User: The target is Peptidase U32 from the Microgenomates group.
Target sequence: MFKIGTVSKYYEKTGVSIVTLISDLSINDSIRVMDRLKDSIQPKIEYIQIGFKKVSFAPKGETVAIKFDEQIKEGSEIFRG
Starting antibody Fv, numbered sequentially along each chain: VH: QVQLVQSGAEVKKPGSSVKVSCKASGGSIRSRTISWVRQAPGQGLEWMGWIFPLDGDTNYAQKFQGRVIITADESSNTAYMELNSLKSEDTAVYYCAKYQYLYSDYSGHLGIAYLDIWGQGTMVTVSS VL: DIVLTQTPLSLPVSLGDQASISCRSSQSLLDSDGDTFLHWYLQKPGQSPKLLIYKVSNRQSGVPDRFSGSGSGTDFTLKISRVEAEDLGVYFCSQTTEGGIITFGAGTKLELK

Predicted structure:
């Protein structure tokens, strides 16, 4: 597993996670999200957003908004799997 | 710490074109939206358009649609603004500037950016 | 299109005065998420504009606390509690739409009497 970042903020109403990327992220990457209790899910990415642009690819170092198809716990770690 | 350095002043005749460059250092512009803003002498600021270099997408102010072309070259880390069919009222200082993104406090939807890093400006004079 | 109207266009002051600058929007800037993306820039003579206040009332790093922003909806105000020489220049209010389109007010020139 290769760490992509940590969910710094989660918005339940919209399903949006804010993540500062420590690795590149592509919309088609296989993703694992692990909470503090080591429980994990493999959600699909609905979209990645840099600023006001929805993108298929986001470079390392960006803070992005990611919408997953499942609920995410704030503080979860995101991995490419 | 991105810094934006623009090309030098230009004197142009009406009907010609100008292309101003905006070279970034201290960071890549690849995933940063770059805007162009102009200021006629003694006047206010006027937004011209932006480019998102990662996908090449642009958005132009209606006033400049059809006359402005904004491009970016990732390999040289440089954005360009070309303004065609110049008139005397196009005499202005032309700035490039980088957006800073803000996410909504309430929803996480994209907060709209402000311009945090500006180039030094390029004077373009259009005269006969 | 959104129009931002600044008043006054010229504001003569003495050093130490309180200054107040108004920005009025032709339509509400309160978005559906409850955010308001109204910003203030200062352009000192011979310089590029610099961000001063973002999202109505948030001071950018390095901006002195004598600057404060307030307002909601269509009416916004920038206040300087005690004008210093370094504060002279032209102040622009600005808003940015969801698609990154920027509107600027016409500017308010803060200048010595």
């Amino acid at each position: 597993m290769f760490k992509i970042g940590t969910v710094s903020k989660y918005y339940e109403k919209t399903g949006v996670s804010i993540v500062t990327l420590i690795s590149d992220l592509s919309i088609n990457d296989s993703i694992r999200v692990m909470d503090r209790l080591k429980d994990s899910i493999q959600p699909k990415i609905e979209y990645i957003q840099i600023g006001f642009k929805k993108v298929s690819f986001a470079p390392k170092g960006e803070t992005v908004a990611i919408k997953f198809d499942e609920q995410i716990k704030e503080g979860s770690e995101i991995f490419r799997g | 710490q991105v810094q934006l350095v623009q090309s030098g002043a230009e004197v142009k005749k009406p009907g010609s074109s100008v292309k101003v460059s905006c070279k970034a250092s201290g960071g890549s512009i690849r995933s940063r939206t770059i805007s162009w803003v102009r200021q006629a002498p003694g006047q206010g600021l006027e937004w011209m358009g932006w480019i998102f270099p990662l996908d090449g997408d642009t958005n132009y102010a209606q006033k400049f649609q059809g006359r402005v072309i904004i491009t970016a070259d990732e390999s040289s880390n440089t954005a360009y603004m070309e303004l065609n069919s110049l008139k005397s009222e196009d005499t202005a200082v032309y700035y490039c500037a980088k957006y800073q993104y803000l996410y909504s406090d309430y929803s996480g939807h994209l907060g709209i950016a402000y311009l945090d890093i500006w180039g030094q400006g390029t004077m373009v004079t259009v005269s006969s | 299109d959104i129009v931002l109207t600044q008043t006054p266009l010229s504001l003569p002051v003495s050093l130490g005065d309180q200054a107040s600058i108004s920005c009025r929007s032709s339509q509400s800037l309160l978005d559906s998420d409850g955010d308001t993306f109204l910003h203030w820039y200062l352009q000192k003579p011979g310089q590029s504009p610099k961000l001063l206040i973002y999202k109505v009332s948030n001071r950018q790093s390095g901006v002195p606390d004598r600057f404060s922003g307030s307002g909601s909806g269509t009416d916004f105000t920038l206040k300087i509690s005690r004008v210093e020489a370094e504060d002279l220049g032209v102040y622009f209010c600005s808003q940015t739409t969801e698609g990154g389109i920027i509107t600027f007010g016409a500017g308010t020139k803060l200048e010595l009497k």

All structures and binding outcomes discussed here are computed predictions, not measurements.

What does heavy-chain Y103N do?

Expert: Predicted affinity is about the same. In CDR-H3, the tyrosine packs against target I18, T63, V64 and A65 and hydrogen-bonds to the backbone of Q49 and T63. Asparagine only grazes target Y11 and I18, while heavy-chain S31 gains contact with target I50. The contacts do not explain why losing so much costs so little. The start remains the running best.

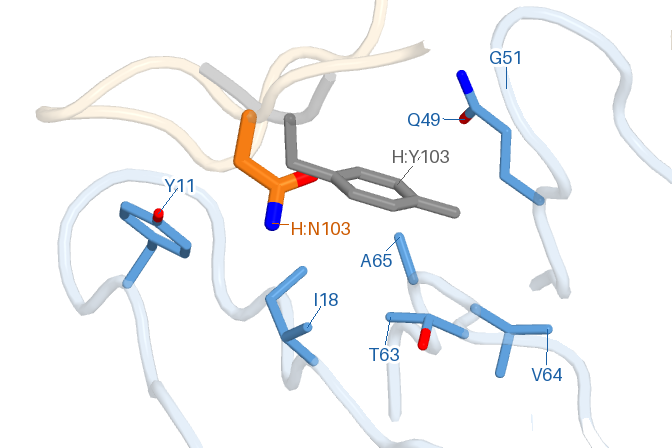
Heavy-chain Y103N near target I18, T63 and A65, with the old side chain gray, the new one orange and target residues blue. Only one of the repeated predictions is pictured each time, with dashes for its possible hydrogen bonds; the text counts only contacts that most of the models share.

User: What about heavy-chain F52W/Y103F/S107P?

Expert: This candidate is expected to be a weaker binder. In CDR-H2, W52 keeps the phenylalanine's contacts with target I50, K53 and V55. F103 loses the tyrosine's hydrogen bonds and lies against target K9, Y11 and I18. P107 packs on target Y11 and T14 but gives up a backbone hydrogen bond to T14, which proline cannot donate. The lost bonds may contribute, though no change is isolated.

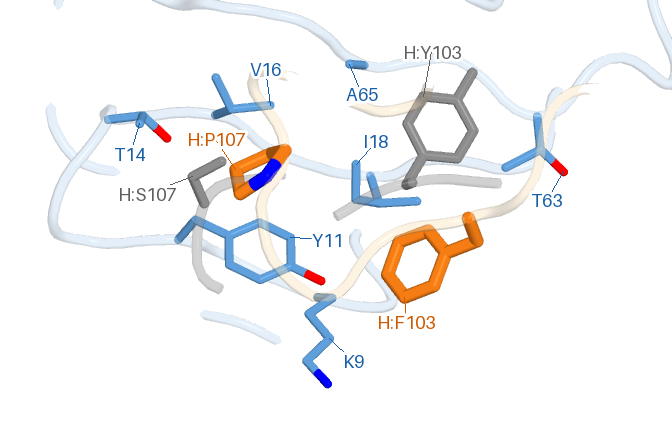
Heavy-chain Y103F/S107P near target K9, Y11, T14 and I18.

User: And heavy-chain S31R/Y101W/Y103N?

Expert: Predicted affinity is much lower. In CDR-H1, S31 touches target P59 and hydrogen-bonds to E62; arginine lies against I50 and P59 without that bond. W101 retains contact with target I50 and G51, while N103 has no stable partner. Since Y103N alone is neutral, the other changes, or the combination, are probably responsible.

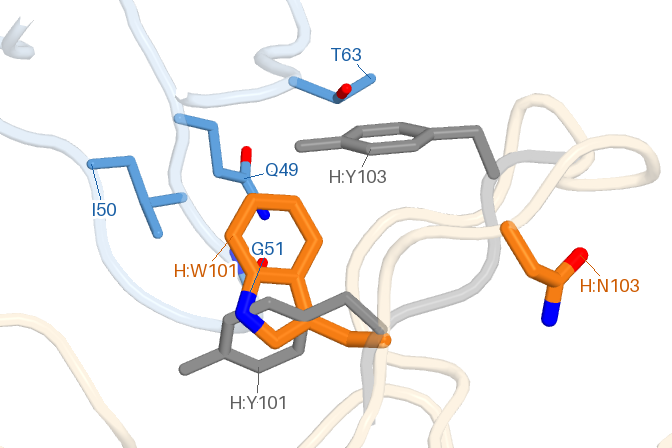
Heavy-chain Y101W/Y103N near target Q49, I50, G51 and T63, with the old binder laid onto the new pose.

User: How does heavy-chain R30K/D57N with light-chain E98S fare?

Expert: The modelled interface deteriorates sharply. Heavy-chain D57, in CDR-H2, forms a salt bridge with target K53, which neutral asparagine hardly reaches. Heavy-chain 30 and light-chain 98 only brush target F57 and F52, respectively, before and after. The lost charge pair is the likeliest cause.

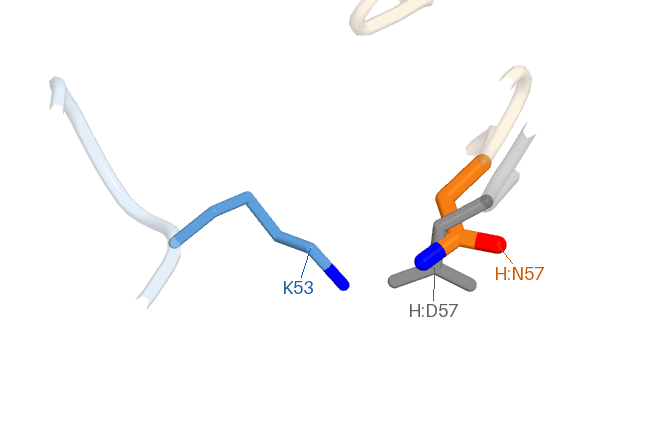
Heavy-chain D57N beside target K53.

User: What happens with heavy-chain T33P/F52I/L54A?

Expert: These changes are expected to reduce affinity greatly, and no reliable binding pose emerges. Originally, heavy-chain T33 rests on target F52, heavy-chain F52 on target I50, K53 and V55, and heavy-chain L54 on target F57. Shrinking two hydrophobic side chains while constraining the backbone with proline may undermine that packing.

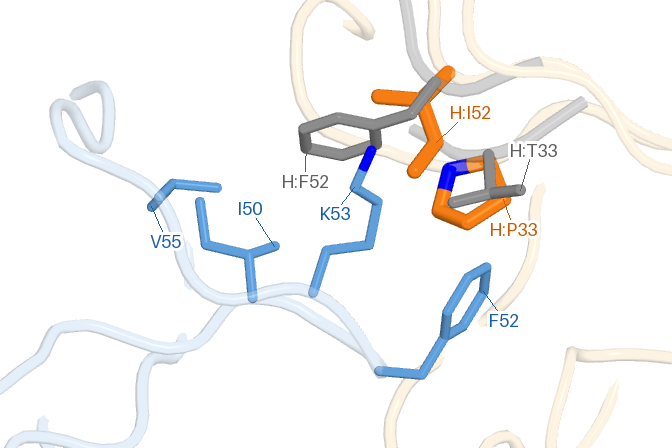
Heavy-chain T33P/F52I near target I50, F52, K53 and V55.

User: And heavy-chain S31K/Y101W?

Expert: Predicted affinity is far lower, with the pose too uncertain to read new contacts. Larger side chains replace the serine bonded to target E62 and the tyrosine against target I50 and G51. Either site may lack room, and a positive charge near E62 does not rescue the pair.

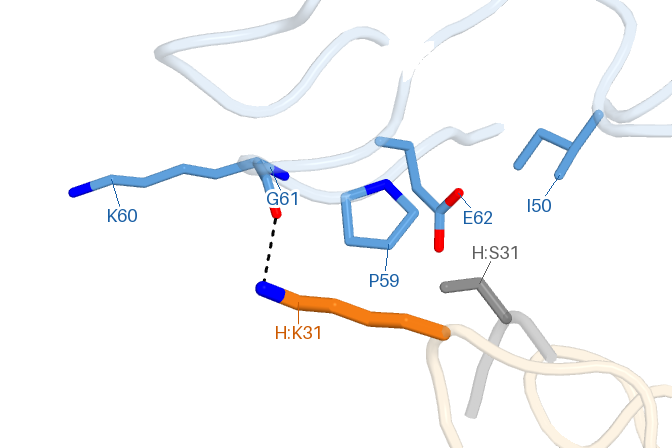
Heavy-chain S31K near target I50, P59 and E62.

User: What does heavy-chain D55S/L110F do?

Expert: It is expected to be a much weaker binder. D55 in CDR-H2 supplies another salt bridge to target K53, which serine cannot make. F110 preserves the leucine's packing on target Q49 and G51, though heavy-chain Y103 loses its packing on target T63. Removing an acid beside K53 is again a plausible cause.

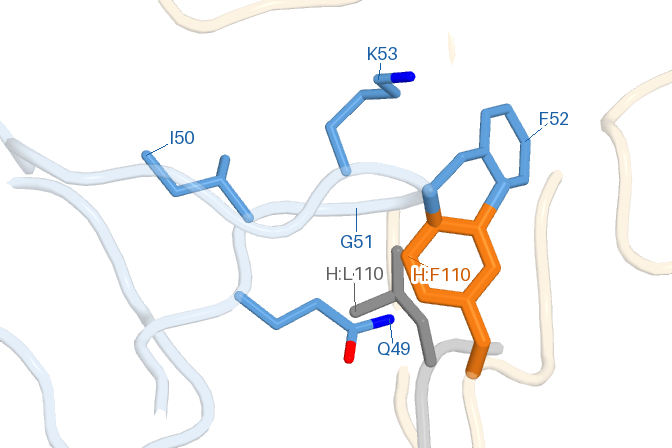
Heavy-chain L110F near target Q49 and G51.

User: How about heavy-chain S107Y/G108M?

Expert: The modelled interface deteriorates. In CDR-H3, Y107 loses the serine's backbone hydrogen bond to target T14 and finds no lasting contact. M108 packs on target T14 and V16, where glycine only skims the surface. That gain may not offset the lost bond or the loss of glycine's flexibility.

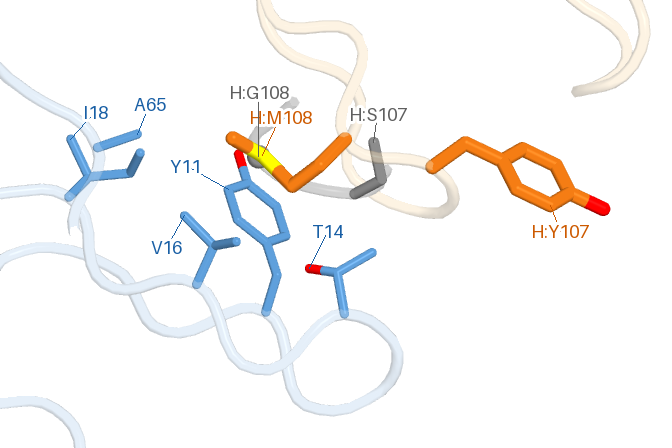
Heavy-chain S107Y/G108M near target Y11, T14 and V16.

User: What about heavy-chain R32K?

Expert: Predicted affinity is higher. Both arginine and lysine at this CDR-H1 position form a salt bridge with target E62. Lysine's smaller charged group may fit better, but the contacts show no difference. This candidate becomes the running best.

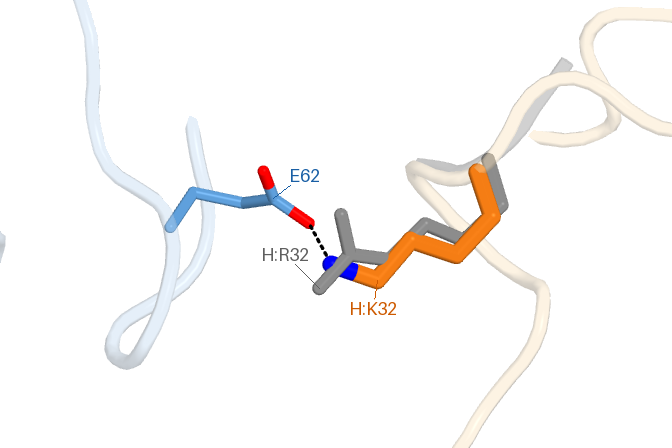
Heavy-chain R32K beside target E62.

User: On that background, what does heavy-chain D105F/G111V do?

Expert: The pair is expected to enhance affinity. In CDR-H3, D105 only grazes target Y11, whereas phenylalanine packs on Y11, V16 and A65 and makes a backbone hydrogen bond to T14, as heavy-chain S107 loses its own. V111 reaches target G51 and F52, where glycine has no steady contact. Both plausibly cover more nonpolar surface, though their shares cannot be separated. The running best now includes both.

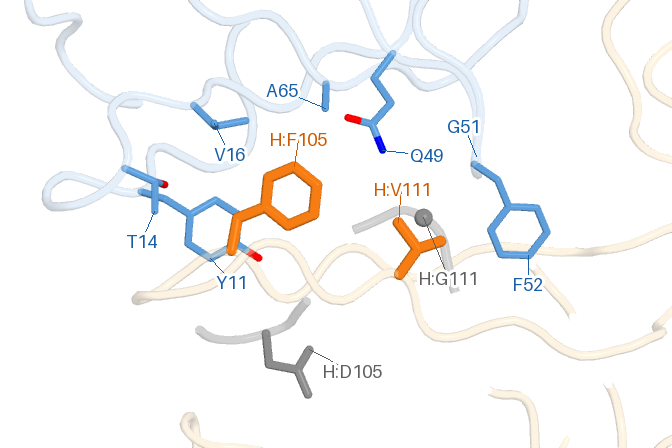
Heavy-chain D105F/G111V near target Y11, V16, G51, F52 and A65, with the old binder laid onto the new pose.

User: And heavy-chain Y99V/V111I with light-chain G99P?

Expert: The modelled interface deteriorates markedly, and the pose shifts. Heavy-chain V99 loses the tyrosine's packing on target F52, while I111 keeps F52 but loses G51. Light-chain P99, in CDR-L3, presses on target F52 where glycine scarcely touches it. Heavy-chain F105 also loses its bond to target T14. Reshaping the pocket around target F52 may displace the loop.

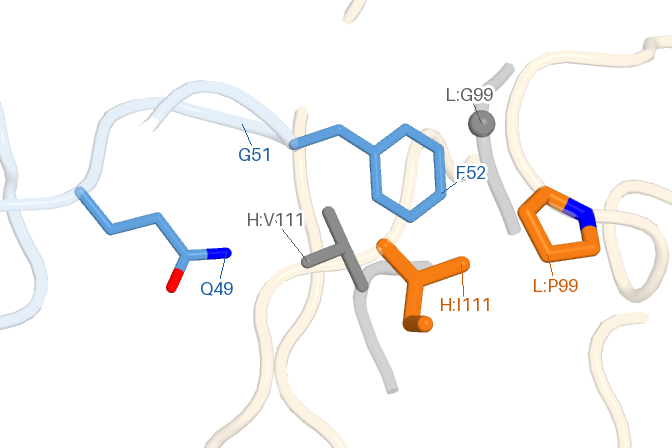
Heavy-chain V111I and light-chain G99P near target G51 and F52.

User: What does heavy-chain D57N do alone?

Expert: It is expected to reduce affinity severely, leaving no dependable pose. Asparagine is about the size of aspartate but cannot form its salt bridge with target K53. This isolated change points to the charge itself, and could account for the earlier candidate containing it.

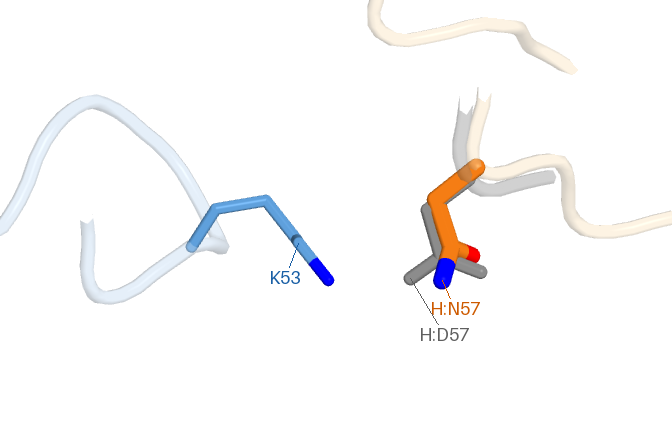
Heavy-chain D57N next to target K53.

User: How does heavy-chain S104V/Y106E/H109N fare?

Expert: Predicted affinity is essentially unchanged. Position 104 only brushes target Y11 either way. E106 keeps the tyrosine's contact with target Y11 but loses K9, and N109 trades packing on target T14 for a glancing touch on Y47. These CDR-H3 positions seem tolerant. The running best stays as it is.

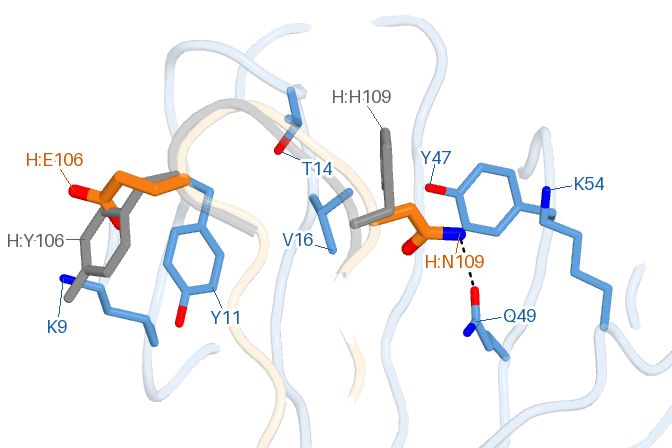
Heavy-chain Y106E/H109N near target K9, Y11, T14 and Y47.

User: What about heavy-chain V111H with light-chain G100F?

Expert: This candidate is expected to be a far weaker binder. H111 loses the valine's contacts with target G51 and F52. Light-chain F100 now packs on target F52, which glycine only grazes, but heavy-chain Y99 and A113 lose hold of it. The added bulk may crowd out existing partners.

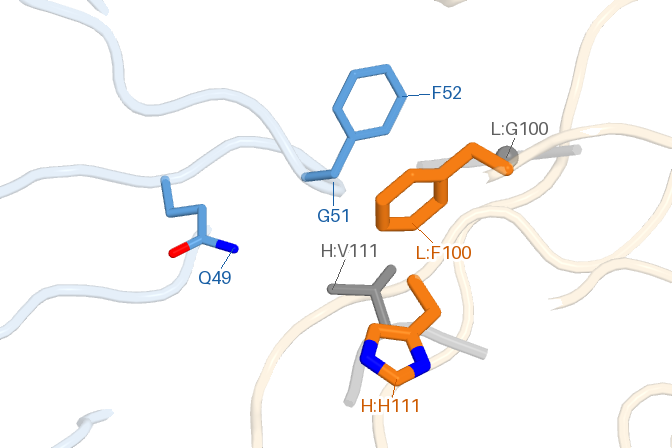
Heavy-chain V111H and light-chain G100F near target G51 and F52.

User: And heavy-chain F52N/Y99F?

Expert: Predicted affinity is much lower, and no credible pose remains. Polar asparagine replaces the ring lying against target I50, K53 and V55, while Y99F removes only a hydroxyl beside target F52. Losing the ring seems the larger disturbance, though neither change is tested alone.

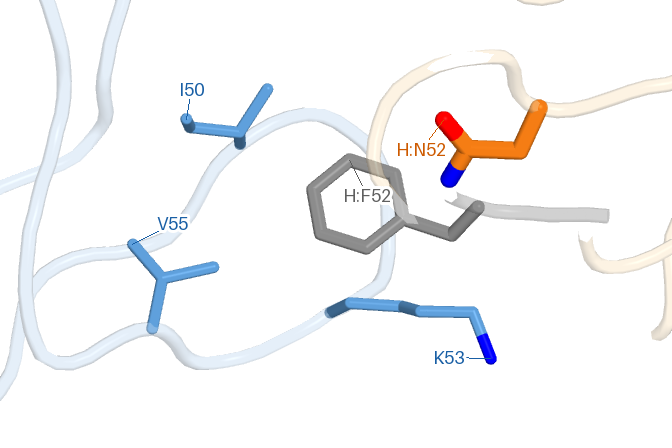
Heavy-chain F52N near target I50, K53 and V55.

User: What happens with heavy-chain R30K/S31D/Y106K?

Expert: The modelled interface deteriorates substantially. D31 packs on target I50, P59 and E62, but replaces the serine's hydrogen bond with a negative charge close to E62, probably causing repulsion. K30 loses faint contacts with target F57 and P59, and K106 keeps target Y11 but loses K9.

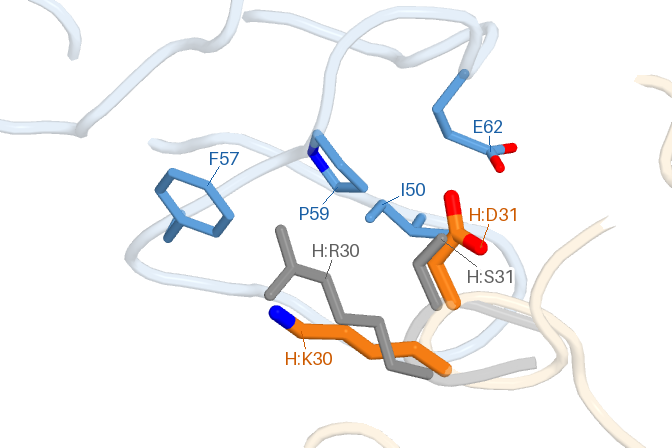
Heavy-chain R30K/S31D near target F57, P59 and E62.

User: What does heavy-chain Y101F/L102E/H109N do?

Expert: It is expected to be a stronger binder. F101 retains the tyrosine's packing on target G51 and F52, so the hydroxyl appears dispensable. Position 102 has no stable target contact either way. N109 leaves target T14 and brushes Q49 and K54, while heavy-chain Y103 loses its bond to the target T63 backbone. The contacts do not explain the gain. All three changes join the running best.

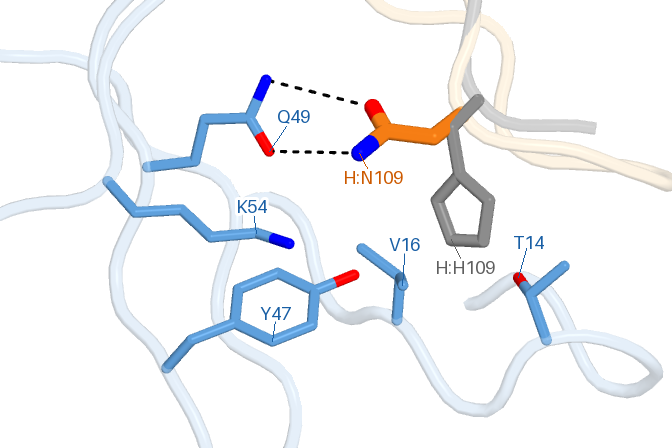
Heavy-chain H109N near target T14, Q49 and K54.

User: Which design is best overall, and what does this target want?

Expert: The best carries heavy-chain R32K/Y101F/L102E/D105F/H109N/G111V with the original light chain. Its predicted affinity is much higher than the start's, and its interface is modelled with confidence.

Final sequence: VH: QVQLVQSGAEVKKPGSSVKVSCKASGGSIRSKTISWVRQAPGQGLEWMGWIFPLDGDTNYAQKFQGRVIITADESSNTAYMELNSLKSEDTAVYYCAKYQFEYSFYSGNLVIAYLDIWGQGTMVTVSS VL: DIVLTQTPLSLPVSLGDQASISCRSSQSLLDSDGDTFLHWYLQKPGQSPKLLIYKVSNRQSGVPDRFSGSGSGTDFTLKISRVEAEDLGVYFCSQTTEGGIITFGAGTKLELK

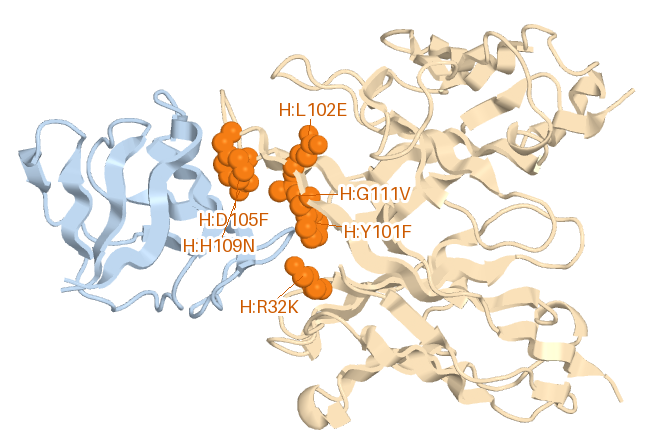
The final complex, with the target pale blue, the binder pale orange and side chains that differ from the start as orange spheres.

The predictions favor two charge pairings. Target K53 wants acids at heavy-chain 55 and 57, with the clearest evidence for D57. Target E62 pairs with a positive residue at heavy-chain 32, preferably lysine, and with small, hydrogen-bonding S31.

Around these, they favor close nonpolar packing: heavy-chain F52 against target I50, K53 and V55; heavy-chain F105 against target Y11, V16 and A65; and heavy-chain T33, W50, Y99, F101, V111 and A113 around target F52. Heavy-chain 103, 104, 106 and 109 appear more forgiving.

The predictions argue against neutralizing the acids beside target K53, putting long or charged residues at heavy-chain 31, replacing heavy-chain F52, and crowding target F52 from heavy-chain 111 or CDR-L3. Apart from D57N, these warnings rest on combined changes, so they are less certain for any one position.